The target is an AA1-like domain-containing protein from Aspergillaceae.

Target sequence: MQFTITTVLSLLTASVAASPLQTREANQVTFALSNDQSGAYASVNFHADGTDQYLSSLFAGTSVAADGHVLASSAQLTAFPQTVVCTLKNNGVTIDTLTAQHTYVDLDAYAGSAYPINLDGGVINCWA

Starting minibinder: MKPNMSIDELEKQLKKIKSNLEIMKEKLDSGDSPGVNEDDYQELADLYEELKEQFEELKAAADA

This is the structural model for those sequences.
Amino acid sequence: MQFTITTVLSLLTASVAASPLQTREANQVTFALSNDQSGAYASVNFHADGTDQYLSSLFAGTSVAADGHVLASSAQLTAFPQTVVCTLKNNGVTIDTLTAQHTYVDLDAYAGSAYPINLDGGVINCWA
Amino acid sequence: MKPNMSIDELEKQLKKIKSNLEIMKEKLDSGDSPGVNEDDYQELADLYEELKEQFEELKAAADA
Repeated sequence: MQFTITTVLSLLTASVAASPLQTREANQVTFALSNDQSGAYASVNFHADGTDQYLSSLFAGTSVAADGHVLASSAQLTAFPQTVVCTLKNNGVTIDTLTAQHTYVDLDAYAGSAYPINLDGGVINCWA
Repeated sequence: MKPNMSIDELEKQLKKIKSNLEIMKEKLDSGDSPGVNEDDYQELADLYEELKEQFEELKAAADA
């Protein structure tokens, strides 16, 4: 039909049998940014291989970068291995660490402001 | 496991997602949708429903 937005969040019950299709990509994560002032939302996929993933590159061409800057009010992991650990930084400062039990970051609360944060210097690094 | 902290955090996430969905819906309905499309709206709406289900399960377990 339209393009397939691959199921963003798989809530398949873990461990019943060899985990479903999610596990054949054991080191893959989907990371999303939302801007609750513009209504922008986008998700990106990358490997959780311990390399720095630059948010300006990841979200280039998406709605969250539409005005030339990566602007977001929240961030979240929407698909991930259960062992994932991601560090989210902005300009070298750690914003939060994301795991299978902590998949959501309120960037407005972190910044103490209702305005979206500029993440042009943002980096996410995931290991699984 | 962190049941009580997970419940509070999930509630905050749900409130933010719902607010974002309302803004996305308004822009889609008005035809003024720079940076908003129906596929992204549906993706976020599906996530909202899944997280809401998890929240309600955690609340029921905590009340038991």

All structures and binding outcomes here are computed predictions, not experimental measurements.

## Variant 1

S19R with I23V ranks better than the starting design and becomes the current lead. In the binder's first helix, Ser19 has no stable partner, whereas Arg19 reaches target Asp36, plausibly helped by their opposite charges. Val23 rests on target Gly39 as isoleucine does. The new arginine contact may explain the gain, but neither edit is tested alone.

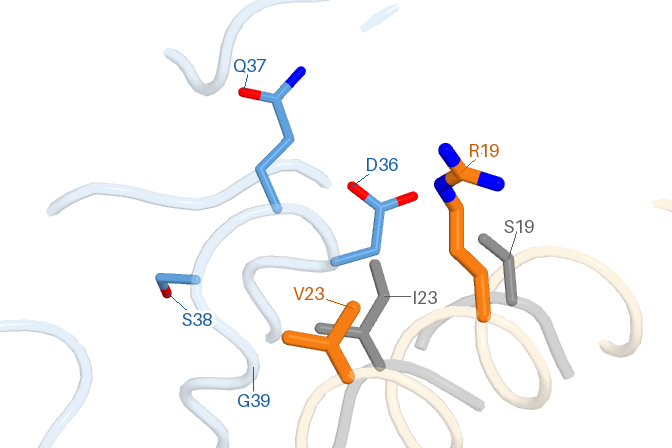
S19R and I23V near target Asp36 and Gly39, with old side chains gray, new ones orange and target residues blue. In every panel, a dashed line is a polar contact in that particular model; the description keeps to bonds found in a majority of the models.

## Variant 2

E9Y and M24N together are predicted to be severely damaging, and are dropped. In the current lead's first helix, Glu9 hydrogen-bonds to target His102, and Met24 covers target Gly39 and Tyr41. Short, polar asparagine may cover that patch poorly, but the variant cannot be placed reliably, so its contacts are unknown.

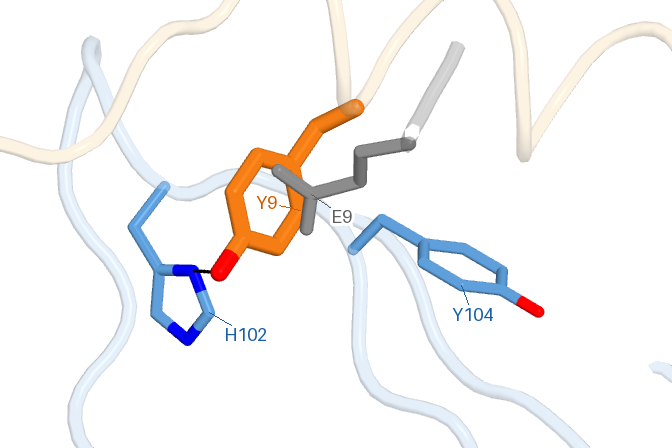
E9Y beside target His102 and Tyr104.

## Variant 3

Combining M5Y, P34K and G35Y is predicted to be advantageous, and all three loop edits join the current lead. Lys34 forms a salt bridge with target Asp67, where proline has no lasting contact. Tyr35 trades glycine's backbone hydrogen bond to target Ser63 for packing against target Ser38, Ala66 and Asp67, plus a hydrogen bond to Asp67. Binder Tyr5 finds no stable partner, so the other two edits are the likelier contributors.

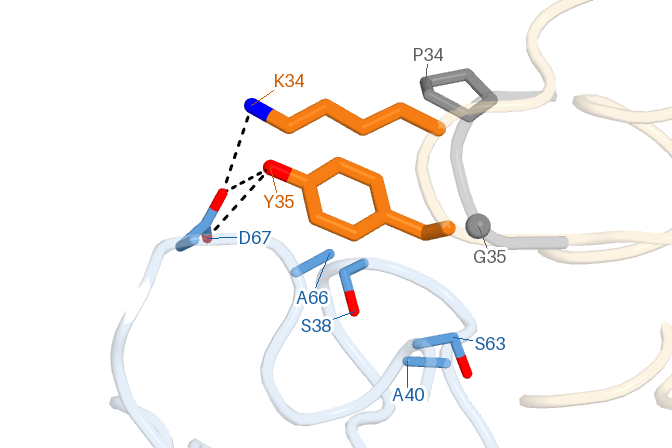
P34K and G35Y near target Ser38, Ala66 and Asp67.

## Variant 4

K12R, N20M and D40L rank far worse and are not kept. Binder Asn20 hydrogen-bonds to the backbone of target Asp36 and Gly39. Methionine packs in the same area but lacks the amide for those bonds, a plausible cost. Binder positions 12 and 40 make little contact before or after.

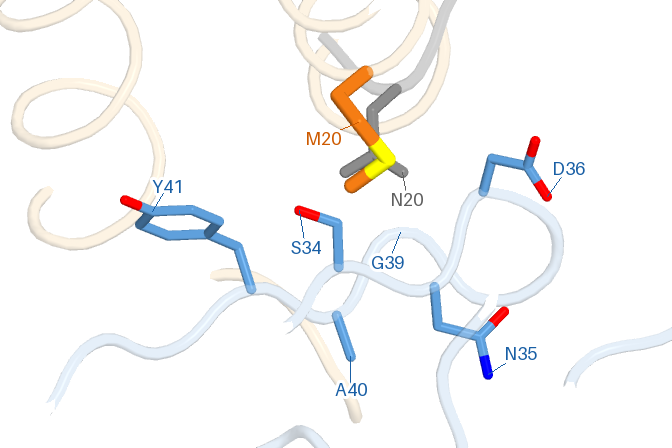
N20M among target Ser34, Asp36 and Gly39.

## Variant 5

With M1Q, K16M and L44A, the design is predicted to bind worse, so the current lead stands. Binder Lys16 forms salt bridges with target Asp36, Asp106 and Asp108, while Met16 holds no contact here. In the second helix, Ala44 still meets target Tyr41 but offers less surface than leucine. Binder Gln1 only grazes target Phe80 and Gln82. The cost cannot be assigned to one edit.

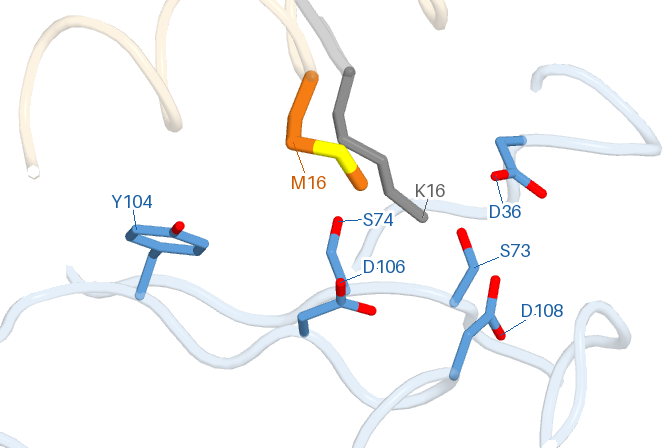
K16M near target Asp36, Asp106 and Asp108.

## Variant 6

N20H, E43M and L44V rank worse and are set aside. Binder His20 still hydrogen-bonds to the target, at Asp36 and the backbone of Gly39 and Ala40. Met43 and Val44 both remain against target Tyr41, but glutamate's hydrogen bond to target Ser43 disappears. Binder Val23 and Lys27 also lose contacts, and these losses may outweigh new contacts near the binder's N-terminus.

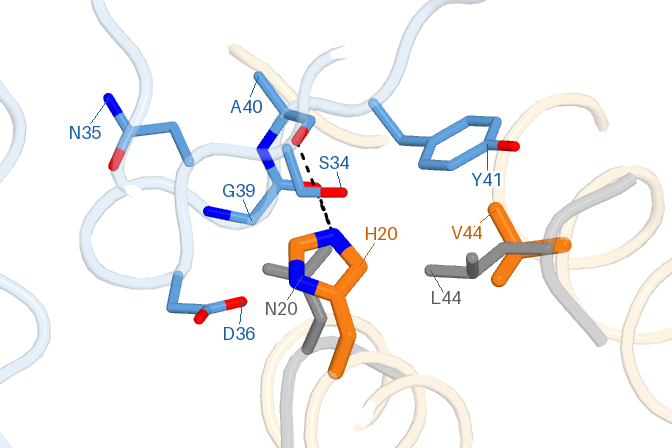
N20H and L44V near target Asp36, Gly39 and Tyr41.

## Variant 7

Predicted binding is much worse with Q13G, V23K and D40R, and none is retained. Gly13 gives up glutamine's hydrogen bond to target Gln76 and most of its packing against target Tyr104; glycine also tends to destabilize helices. Lys23 spreads beyond target Gly39 to Asp36 and Gln37, while binder Asn20 loses its bond to Gly39. Binder position 40 stays peripheral.

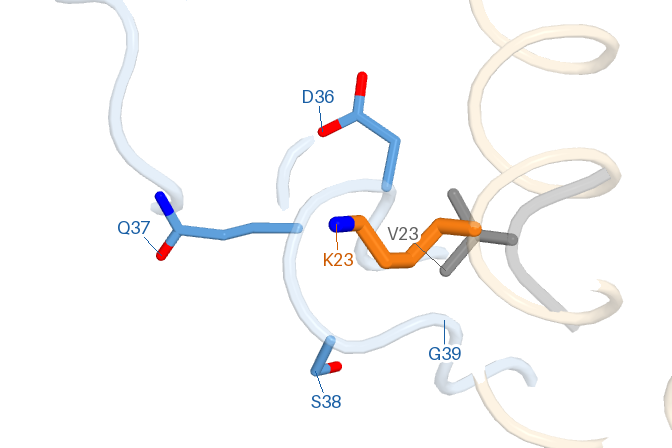
V23K beside target Asp36, Gln37 and Gly39.

## Variant 8

V23F plus Y35R ranks far worse and is discarded. No trustworthy bound arrangement emerges. Phenylalanine may be too bulky where binder Val23 meets target Gly39, and arginine may not replace the ring of binder Tyr35 against target Ser38, Ala66 and Asp67, despite its complementary charge.

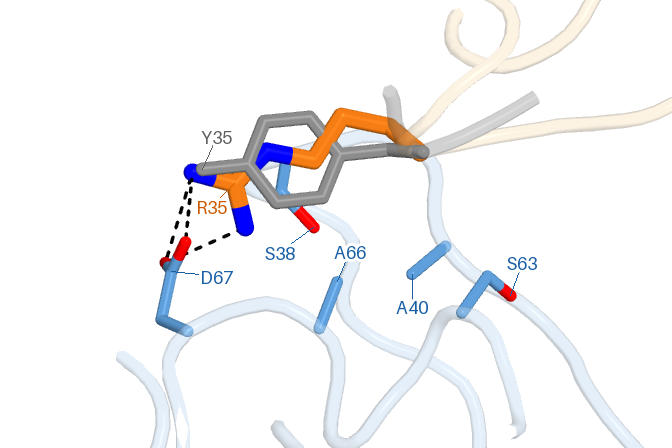
Y35R near target Ser38, Ala66 and Asp67.

## Variant 9

K12A and E43N are predicted to be tolerated, ranking about level with the current lead, which stays unchanged. Ala12 loses only a glancing contact with target Tyr104. The shorter Asn43 loses the hydrogen bond to target Ser43 and most packing against target Tyr41. These contacts appear dispensable, as does the bond from binder Gln13 to target Gln76, also lost here, though new packing by binder Leu47 may compensate.

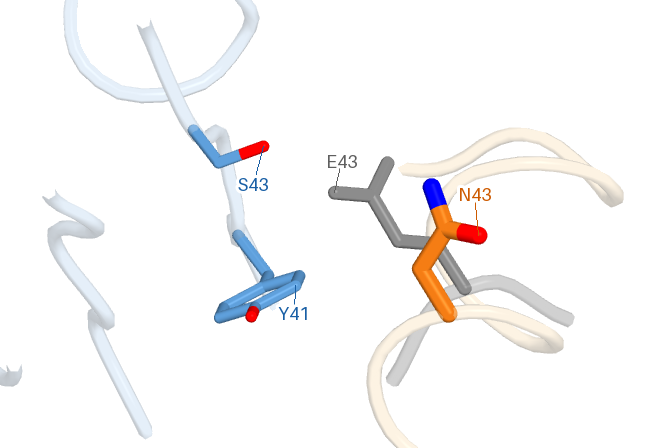
E43N beside target Tyr41 and Ser43.

## Variant 10

The combination of Q13Y, N20K and M24S is predicted to be highly damaging and is left behind. It replaces three first-helix contacts at once: Gln13 with target Gln76 and Tyr104, Asn20 with the target backbone, and Met24 with target Gly39. The modelled complex is too uncertain to show what the replacements do.

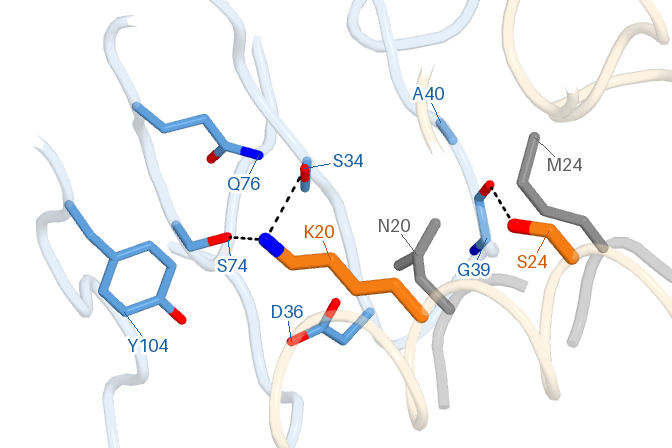
N20K and M24S near target Asp36, Gly39 and Ser74.

## Variant 11

M24V, D40Q and L44F rank much worse, leaving the current lead in place. Before the edits, binder Met24 lies against target Gly39, binder Leu44 against target Tyr41, and binder Asp40 at the interface's edge. The variant has no dependable placement, so contacts cannot identify the harmful edit.

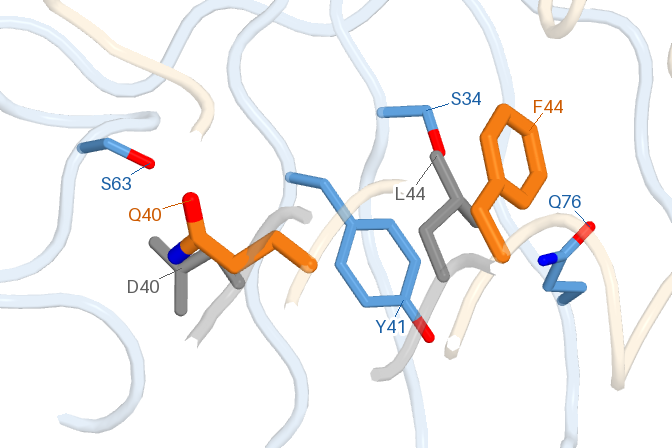
D40Q and L44F near target Ser34, Tyr41 and Ser63.

## Variant 12

N20F with Y35H is predicted to bind worse and is not adopted. His35 keeps tyrosine's hydrogen bond to target Asp67 and touches target Ala40 instead of Ala66. Phe20 packs broadly, including against target Ser34, Asp36 and Tyr41, but cannot make asparagine's bonds to the backbone. Extra packing seems a poor substitute for them.

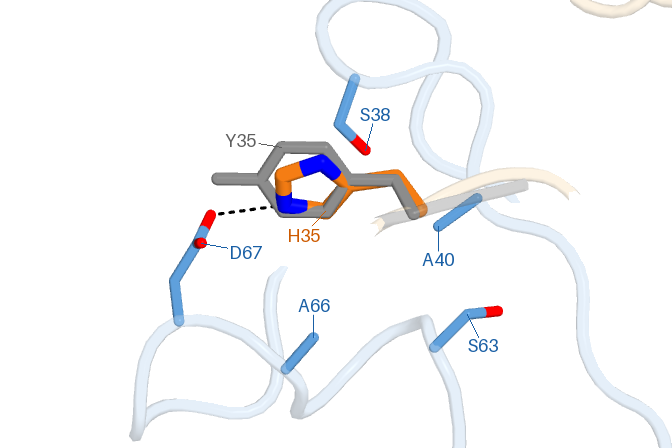
Y35H near target Ser38, Ala40 and Asp67.

## Variant 13

The pair K16R and N20R ranks far worse and is dropped. Although still positive, Arg16 loses all of lysine's salt bridges and lies against target Tyr104. Arg20 exchanges the backbone bonds for a salt bridge with target Asp36 and a hydrogen bond to target Ser74. The binder shifts and its Val23, Met24 and Lys27 lose contacts, suggesting that the long arginines unseat the helix.

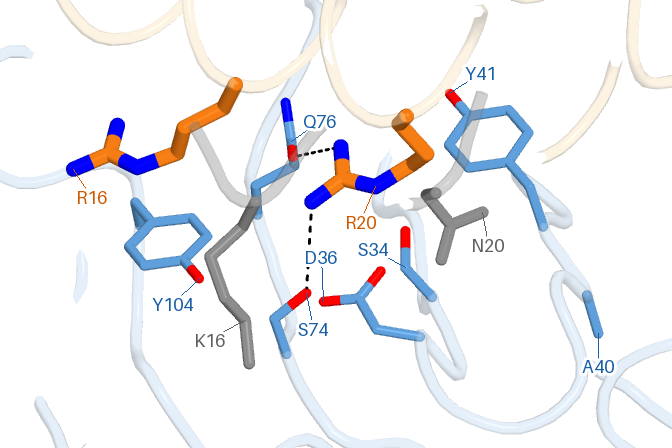
K16R and N20R near target Asp36, Ser74 and Tyr104.

## Variant 14

K16Y and L47S are predicted to be strongly damaging, so neither carries forward. Tyr16 packs against target Tyr104 at the expense of lysine's salt bridges. In the second helix, Ser47 only brushes target Thr78, where leucine packs. The binder shifts again, perhaps because a rigid ring fits poorly at position 16.

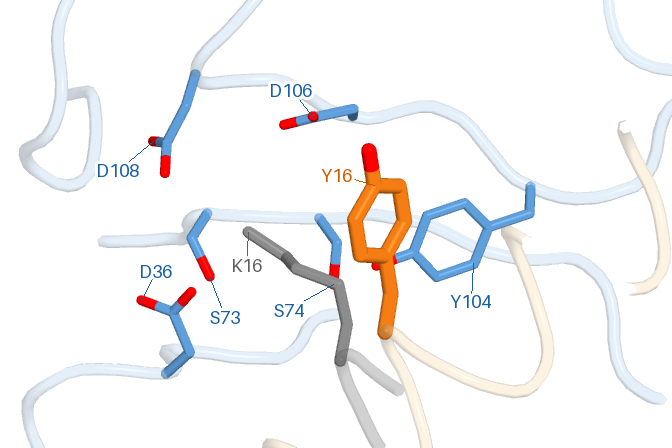
K16Y near target Asp36, Tyr104 and Asp106.

## Variant 15

E9Y with V23S ranks much worse, and the current lead holds. Tyr9 gains packing against target His102, where glutamate only skims target Tyr104. Ser23 loses valine's contact with target Gly39, and binder Asn20 loses its bond there too. A small polar residue may support this stretch of helix poorly, though E9Y could share the blame.

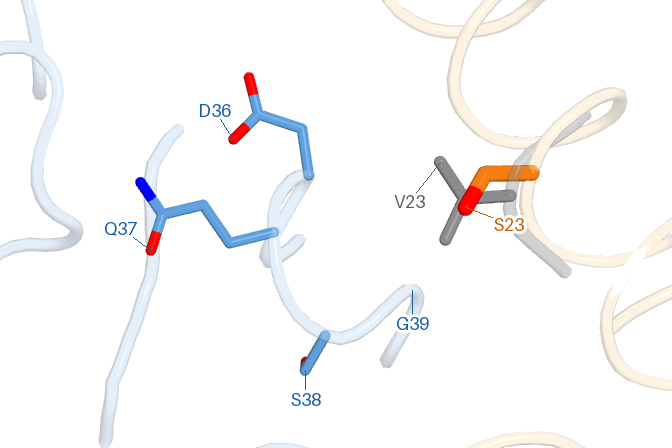
V23S beside target Gln37, Ser38 and Gly39.

## Variant 16

Y5Q and L44F are predicted to bind better, and both enter the current lead. Binder position 5 has no persistent contact before or after. Phe44 keeps leucine's packing against target Tyr41 and extends to target Ser34, making the larger ring the likely contributor. This also suggests that M24V or D40Q accounts for the loss in variant 11.

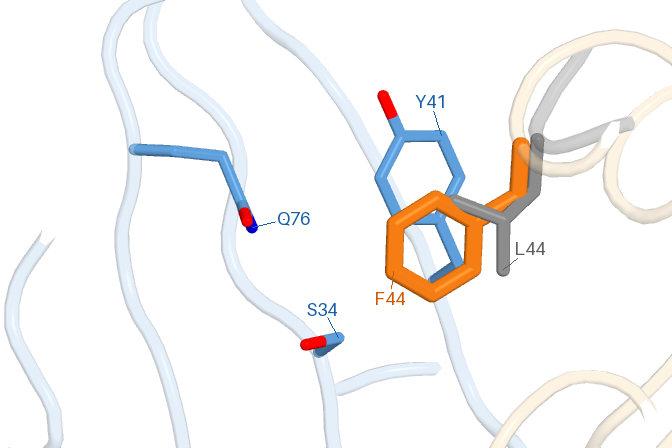
L44F near target Ser34, Tyr41 and Gln76.

## Variant 17

M1Q with K16M ranks better and becomes the current lead. Met16 gives up the salt bridges but now packs against target Ser74, Gln76, Tyr104 and Asp106. Gln1 settles against target Gln82, where methionine has no stable contact, and binder Pro3 and Gln5 also engage the target.

The same edits rank worse in variant 5, which differs only in having Ala44 and Tyr5. Their value therefore appears to depend on one or both of those binder positions.

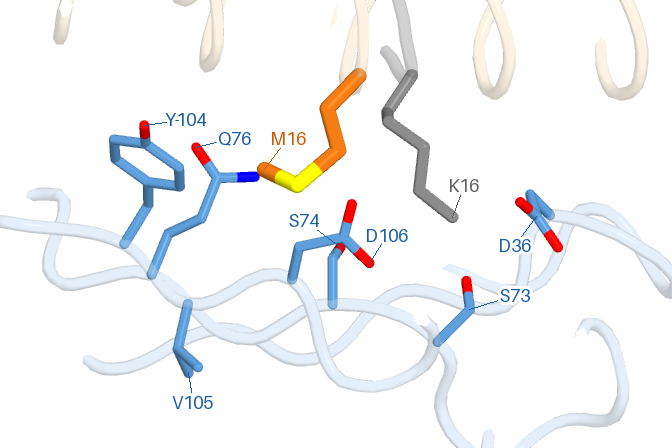
K16M among target Ser74, Gln76, Tyr104 and Asp106.

## Final design

Variant 17 is the best overall and ranks far better than the start, with a confidently predicted interface. It carries M1Q, M5Q, K16M, S19R, I23V, P34K, G35Y and L44F.

Final sequence: QKPNQSIDELEKQLKMIKRNLEVMKEKLDSGDSKYVNEDDYQEFADLYEELKEQFEELKAAADA

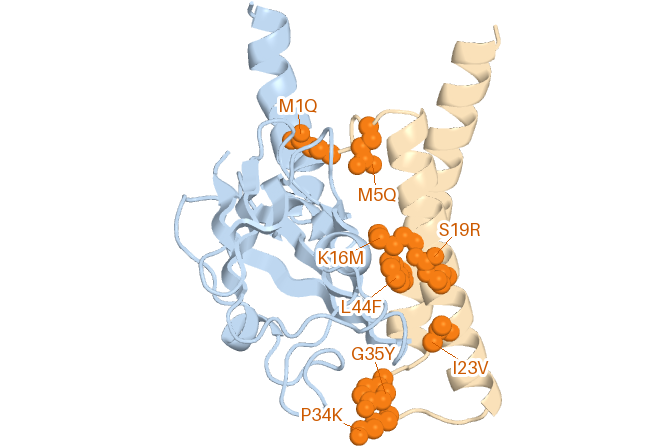
The final complex, with the target pale blue, the binder pale orange and side chains that differ from the start as orange spheres.

## What the target wants

Along target Asp36 to Gly39, the predictions favor a closely seated binder helix: Asn20 bonding to the backbone, compact nonpolar Val23, Met24 covering Gly39, and Arg19 pairing with Asp36. Near target Gln76 and Tyr104, they favor binder Gln13 and a flexible chain at position 16, either lysine for salt bridges or, alongside Gln1, Gln5 and Phe44, methionine for packing.

Around this core, they favor aromatic Phe44 against target Tyr41 and Ser34, positive Lys34 and hydrogen-bonding Tyr35 at target Asp67, and N-terminal glutamines reaching target Gln82 and Thr103. Binder positions 12 and 43 appear more forgiving.

The predictions argue against replacing binder Gln13, Asn20 or Met24, placing arginine or tyrosine at 16, using a large or polar residue at 23, and shrinking 44. Because every variant combines edits, these preferences remain inferences.